# Design review: a helical minibinder against an SCP2 domain-containing protein

## The starting design

The starting design is a 67-residue minibinder whose two helices lie across strands and loops of an SCP2 domain-containing protein from a marine sediment metagenome. Nothing here has been measured: all structures and outcomes come from computational prediction.

Target: MVMPRLRERETEPEQPLPTVRVCWDELFDFLQKLFKPKAARAWTVLENLDAETSTNYKKVFETQVEAGFEGVLDMISLYSENPDSTQWYLEIAGQVQFADKKTFAALTLSYSGLTIHTEQKIKLMVKTDGTATNIAGALSGQLRYLGK

Starting binder: SRLEELKEERSELFREMVRVMKKLIKLIEEGKEDSEEFKRLDKLLRRMEREYNQLQMEIEEEEAAQQ

Co-folded model of the target and the binder:
Amino acid sequence: MVMPRLRERETEPEQPLPTVRVCWDELFDFLQKLFKPKAARAWTVLENLDAETSTNYKKVFETQVEAGFEGVLDMISLYSENPDSTQWYLEIAGQVQFADKKTFAALTLSYSGLTIHTEQKIKLMVKTDGTATNIAGALSGQLRYLGK
Amino acid sequence: SRLEELKEERSELFREMVRVMKKLIKLIEEGKEDSEEFKRLDKLLRRMEREYNQLQMEIEEEEAAQQ
Repeated sequence: MVMPRLRERETEPEQPLPTVRVCWDELFDFLQKLFKPKAARAWTVLENLDAETSTNYKKVFETQVEAGFEGVLDMISLYSENPDSTQWYLEIAGQVQFADKKTFAALTLSYSGLTIHTEQKIKLMVKTDGTATNIAGALSGQLRYLGK
Repeated sequence: SRLEELKEERSELFREMVRVMKKLIKLIEEGKEDSEEFKRLDKLLRRMEREYNQLQMEIEEEEAAQQ
């Protein structure tokens, strides 16, 4: 089922809308989130490597969720000027997502708000075949204060 | 050569994409993800990514043709 923001389209004949089964607990939780003050900060990284030639993994970035916060990951971008000569390594919270991965060019990974626990790290690494290559890696998301 | 020209285009597009990404990151840091400026730059970057990927396909086809 597509997650609607409002009605996406007319899909069926005009019946009365079904009685919304509002679970009051779920509605209440939703309303509390709407009115809770946001204790969130931008979580951003942008790092470049110029004319990189290393045939061994070199760190593009390593970012750690600050103690007392949780991270909400939205995206990671992997940009190489020479994708044919480039391989990537990504580790999220100690778990390798991929290694020796060739991307087809510019790749942006979308995570739809993946939660990263406090003090856990995200590490992006890159290597080349020796051909000098400009590299850019980016990350965005939010750091939310745990408050307790 | 055609291959060299395509690779020069790829490098130029790469630099433009990084420039747009830097602007998007700054807007995120300023809390402006809902701004019209952010939306326009985000759409621009997505378009540039598609153009970059098409250019990479042309480069790979040209490389294969030369082998």

The binder's Phe14, Met17, Met21, Leu45 and Glu49 gather around target Tyr79. At one end of the interface, binder Ile25, Ile28 and Glu29 meet target Thr44. At the other, both helices approach the target's Glu81, Pro83 and Asp84, and the second also touches its loop from Phe104 to Ala106.

Each variant is made from, and compared with, the template: the best design so far, initially this one.

## I28V

When I28V is applied, predicted binding weakens sharply. Ile28, in the first helix, rests on target Thr44, whereas the valine variant has no reliable placement. Valine is one carbon shorter, so reach may matter here, though so small a contact hardly explains so large a loss.

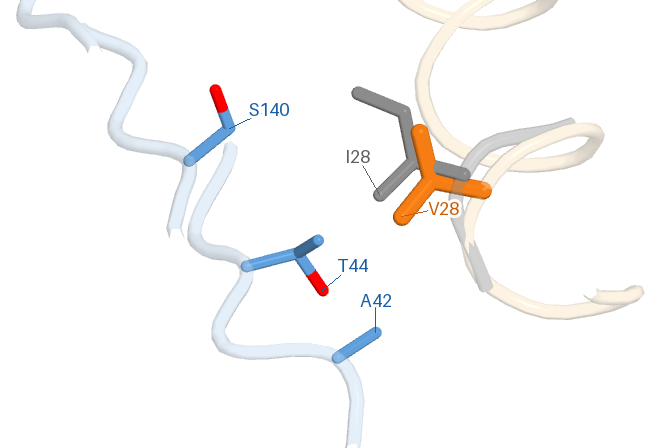
I28V near target Thr44, overlaid on the template pose, with the old side chain gray, the new one orange and target residues blue. The close-ups each come from a single predicted structure, whose polar contacts are dashed; only those that persist from model to model count as bonds in the text.

## M21F + Y52F + N53R

With M21F + Y52F + N53R in place, the binder appears to fall far short of the template, and its modelled position is uncertain. The substitutions stiffen the side chain lying on target Ser77, Tyr79 and Ala138, remove the hydroxyl near the Ser80 and Glu81 backbone, and replace an asparagine hydrogen-bonded to the Ala106 backbone. Their effects cannot be separated.

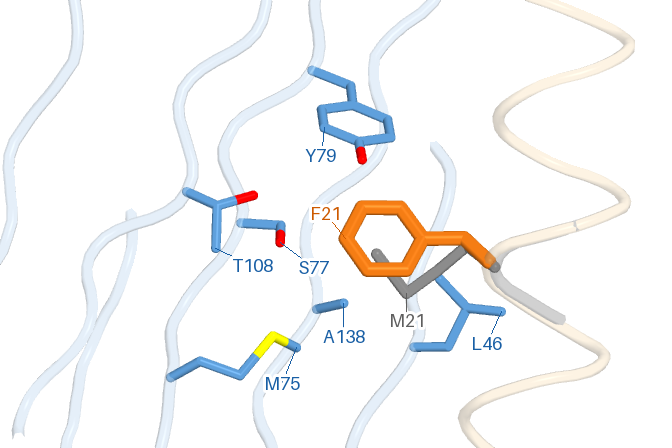
M21F near target Ser77, Tyr79 and Ala138, overlaid on the template pose.

## F14M + R15E

For F14M + R15E, predicted binding moves steeply downward, and no dependable complex emerges. Phe14 spreads across target Tyr79, Ser80, Glu81, Asn134 and Ile135, while Arg15 only grazes Glu81. Losing the flat ring could be costly, as could adding an acid near that glutamate.

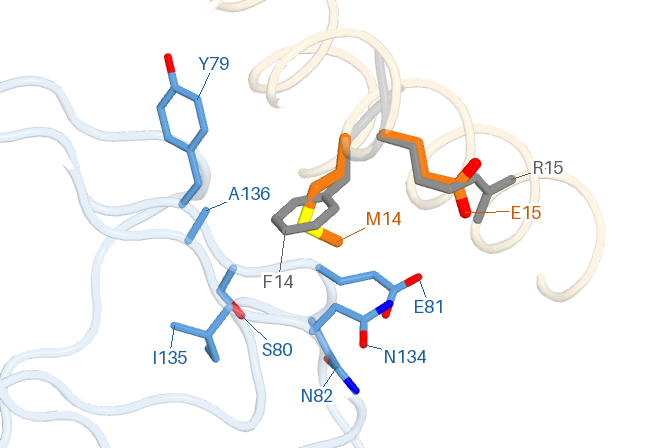
F14M + R15E near target Tyr79, Glu81 and Asn134, overlaid on the template pose.

## Y52W

The binder is changed by Y52W, and a large predicted impairment follows. Tyr52, in the second helix, lies against target Pro83 and Ala105 and hydrogen-bonds to the Ser80 and Glu81 backbone. The variant cannot be placed with confidence, perhaps because tryptophan is too wide for the space between these loops.

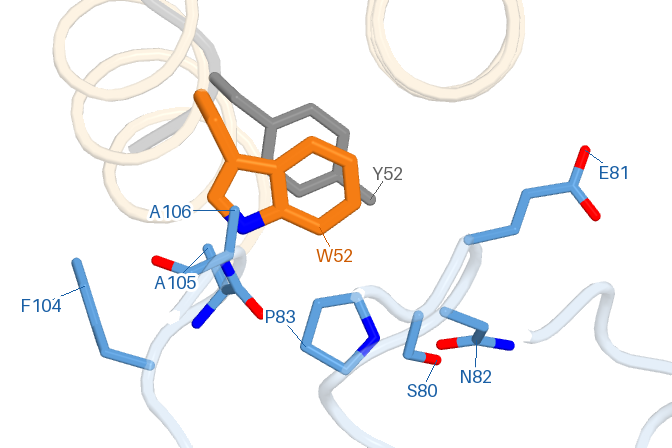
Y52W near target Glu81, Pro83 and Ala105, overlaid on the template pose.

## F14Y + V18L + K22R

F14Y + V18L + K22R greatly hurts computed binding. Tyr14 keeps most of the phenylalanine's packing and hydrogen-bonds to the backbone of target Ile135. Position 18 stays marginal, and Arg22 touches target Leu46 as the lysine does. However, binder Leu45 and Glu49 stop packing on target Tyr79, suggesting that the added bulk unseats the second helix.

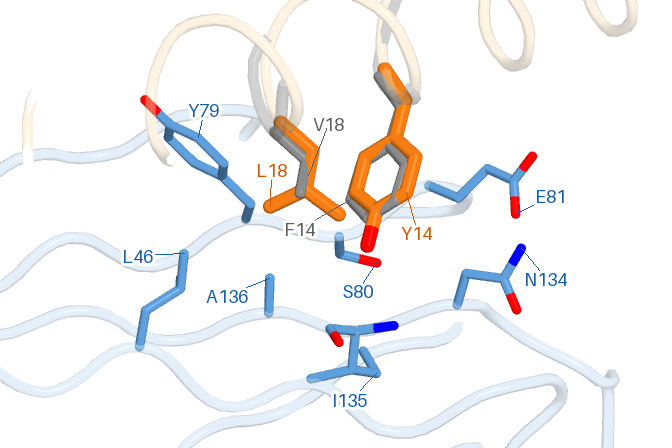
F14Y + V18L near target Leu46, Tyr79 and Ile135.

## S11R + Q56R

When S11R + Q56R is applied, binding is expected to weaken greatly. Ser11 hydrogen-bonds to target Glu81, and Gln56 to target Asp84 while touching Pro83. Arginines would complement both acids, yet no trustworthy arrangement is found; they may be too long for these close approaches.

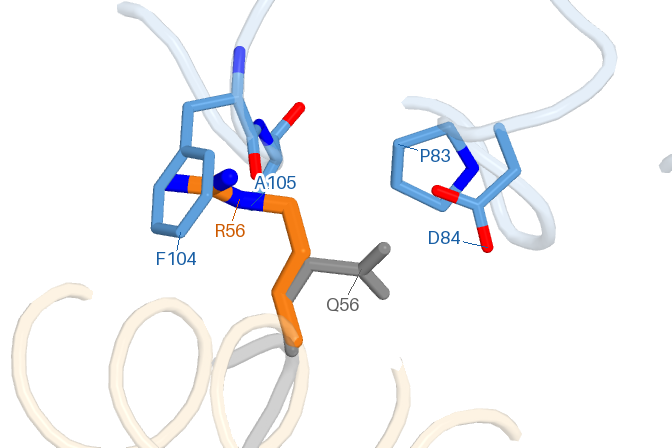
Q56R near target Pro83 and Asp84, overlaid on the template pose.

## F14Q + R15V + Y52I

With F14Q + R15V + Y52I in place, the modelled binder does far worse than the template and has no settled position. Alongside the peripheral Arg15, it loses the rings that cover target Tyr79 and Pro83. Polar glutamine and branched isoleucine are plausibly poor replacements for those flat surfaces.

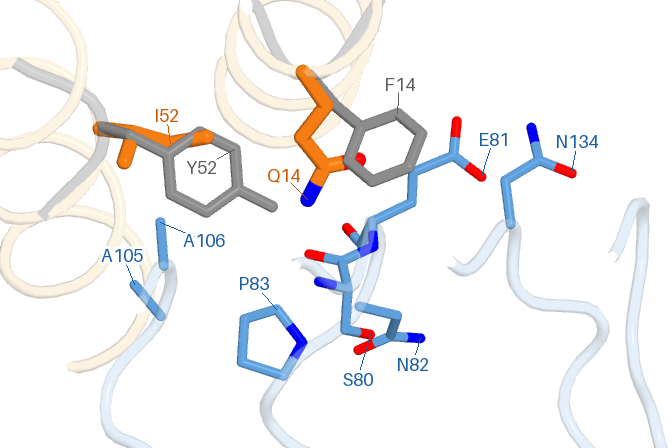
F14Q + Y52I near target Glu81, Pro83 and Asn134, overlaid on the template pose.

## S11W + M21Y + E60K

For S11W + M21Y + E60K, the predicted direction is sharply downward. Lys60 removes a like-charge pairing with target Asp84, but large rings replace the serine at target Glu81 and the methionine on Tyr79. Crowding is a possible cause, although the placement is too uncertain to show it.

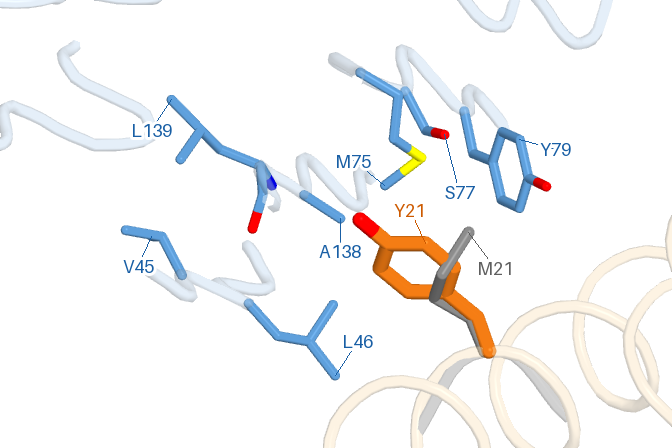
M21Y near target Ser77, Tyr79 and Ala138, overlaid on the template pose.

## L45V + N53Y

The substitutions L45V + N53Y bring a severe predicted impairment, with no credible binding geometry. Valine may not reach target Tyr79 as Leu45 does, and it favors helices less. Tyrosine puts a ring where Asn53 fits against target Ala105 and the Ala106 backbone. Either could be responsible.

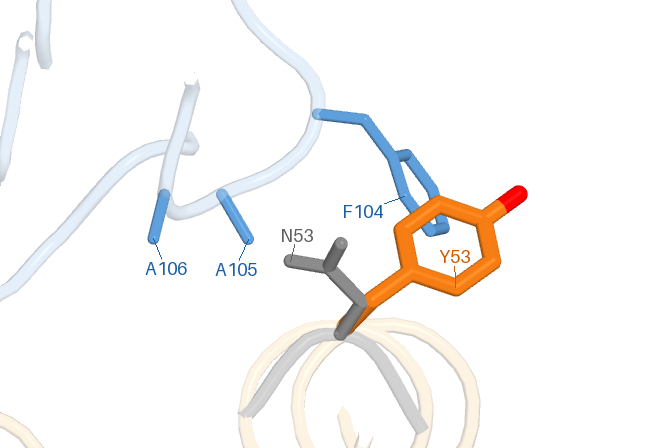
N53Y near target Phe104, Ala105 and Ala106, overlaid on the template pose.

## F14L + E60A

F14L + E60A hurts predicted binding badly and leaves the complex ill-defined. Alanine removes the acid beside target Asp84, but also the reach to Phe104. Leucine stays hydrophobic, yet probably covers less of the patch around target Tyr79 and Asn134 than Phe14 does.

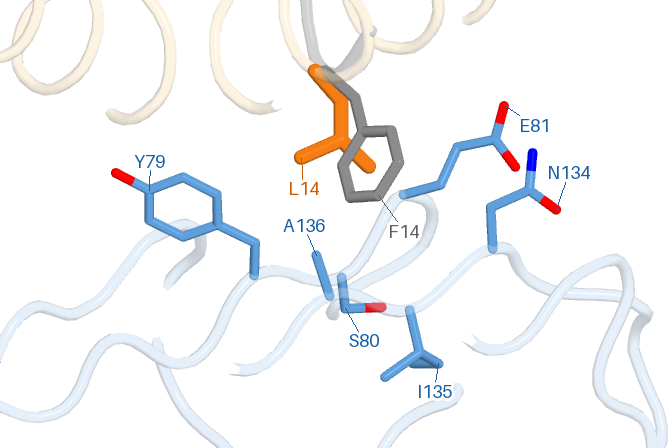
F14L near target Tyr79, Asn134 and Ile135, overlaid on the template pose.

## I28W

When I28W is applied, the modelled interaction weakens drastically, and no convincing fit replaces the isoleucine's contact with target Thr44. Since both a smaller and a larger residue fare poorly, this position seems to need a closely matched shape.

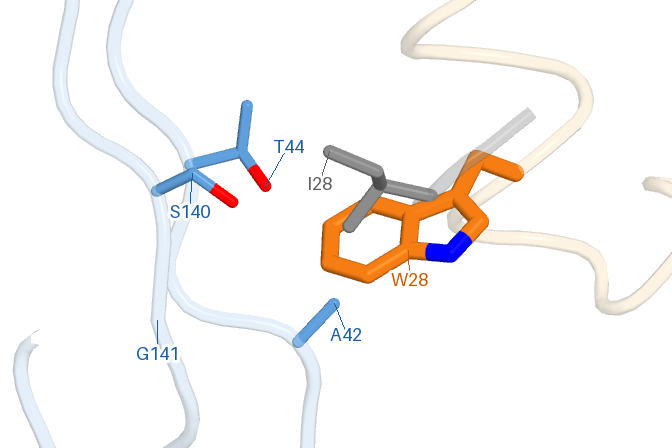
I28W near target Ala42, Thr44 and Ser140.

## E63F

With E63F in place, the binder is predicted to outbind the template. Glu63, late in the second helix, sits close to target Asp84, while Phe63 makes no consistent target contact. The benefit therefore probably comes from relieving repulsion. This variant becomes the template.

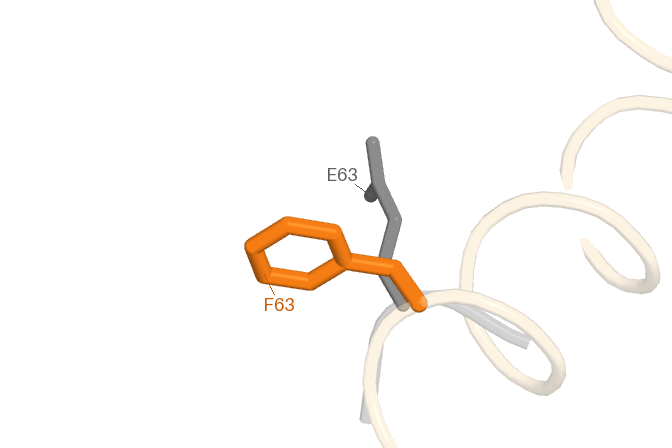
E63F, with the earlier binder overlaid on the new pose and no target residue near enough to draw.

## E33K + Y52F

For E33K + Y52F, predicted binding moves upward. In the binder's loop, Glu33 only brushes target Gln142, whereas Lys33 forms a salt bridge with Asp74. Tyr52 in this template packs only on target Ala105, so its hydroxyl may be dispensable; Phe52 packs on Pro83. Binder Arg10 and Asn53 also gain contacts with target Asn82 and Ala105, respectively.

Both substitutions are carried forward, with the credit unresolved. Y52F also belongs to an earlier unfavorable combination, showing how little a group reveals about one member.

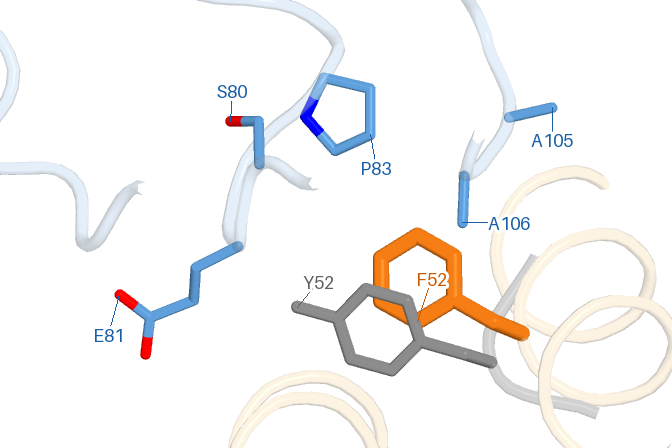
Y52F near target Pro83 and Ala105.

## I25L + N53A + E60Q

The binder is changed by I25L + N53A + E60Q, and the prediction is an enhancement. Leu25 keeps target Thr44 and takes over a Leu46 contact from binder Met21, which now reaches Met75. Ala53 gives up the hydrogen bond to the target's Ala106 backbone. Gln60 turns a like-charge pairing with target Asp84 into a hydrogen bond and packs on Phe104.

Binder Phe14 and Glu29 additionally reach target Ala136 and Ala42, respectively. Closer packing and less repulsion may both contribute, and all three substitutions enter the template.

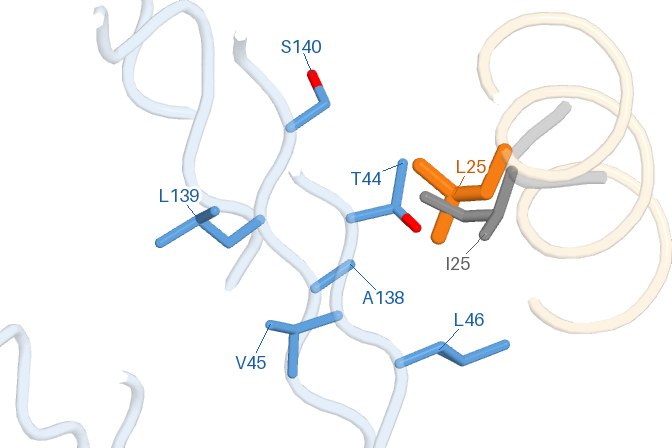
I25L near target Thr44 and Leu46.

## R10P + E29R + F52N

R10P + E29R + F52N hurts computed binding. Proline, which tends to disrupt helices, loses Arg10's hydrogen bond to the target's Glu81 backbone and its packing on Asn82. Arg29 preserves the contacts with target Ala42 and Thr44. Asn52 trades packing on Pro83 and Ala105 for a bond to the Ala106 backbone.

Binder Gln56 and Gln60 also lose hydrogen bonds, suggesting that this end of the interface loosens. The template stands.

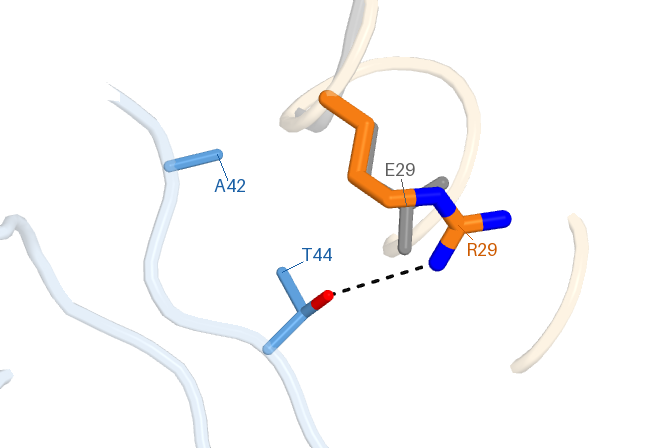
E29R near target Ala42 and Thr44.

## V18I + L25R + F52M

When V18I + L25R + F52M is applied, predicted binding falls markedly. Position 18 remains peripheral. Arg25 hydrogen-bonds to target Thr44 but leaves Leu46, and Met52 touches Glu81 instead of Pro83 and Ala105. Binder Met21 shifts from target Met75 to Leu46, and Phe14 loses Ala136. New hydrogen bonds, including one from binder Gln56 to target Asp84, apparently cannot repay the lost packing.

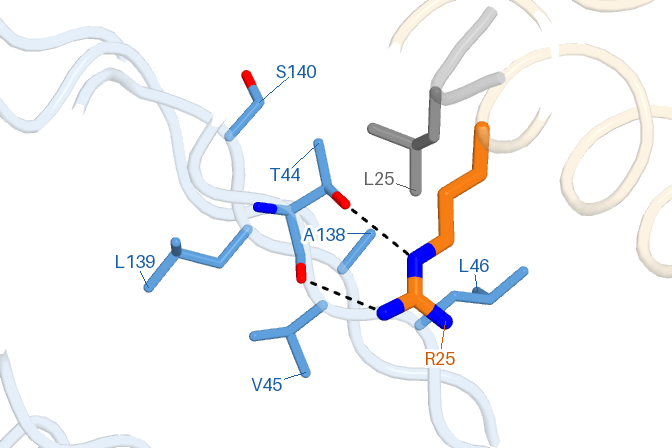
L25R near target Thr44, Val45 and Leu46.

## The final design

The best design carries I25L + E33K + Y52F + N53A + E60Q + E63F. Its interface is modelled with confidence, and it is predicted to bind far better than the starting design.

Final binder: SRLEELKEERSELFREMVRVMKKLLKLIEEGKKDSEEFKRLDKLLRRMEREFAQLQMEIQEEFAAQQ

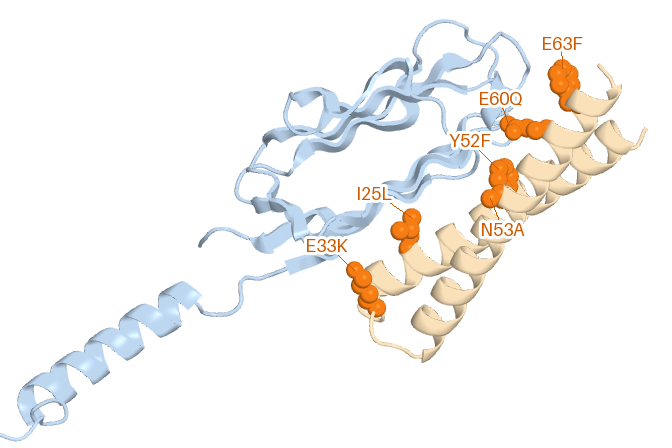
The final complex, with the target pale blue, the binder pale orange and substituted side chains as orange spheres.

## What this target wants

The predictions favor a hydrophobic center around target Tyr79, built from binder Phe14, Met17, Met21 and Leu45, with Glu49 hydrogen-bonding to target Tyr79 and Thr108. Every variant replacing Phe14 or Met21 fares much worse, although each carries other substitutions too. Near target Thr44, the favored residues are Leu25 and Ile28, with Glu29 supplying a hydrogen bond. Target Pro83 and Ala105 appear to suit a single aromatic ring at binder position 52.

At the edges, the favored design keeps Arg10 and a small Ser11 against target Glu81, and offers Lys33 to target Asp74. Near target Asp84 and Phe104, it uses neutral Gln56, Met57 and Gln60, with no acid at position 63. The predictions argue against acids facing Asp84, valine or tryptophan at position 28, tryptophan at 52 and, more tentatively, trading hydrophobic packing for extra hydrogen bonds.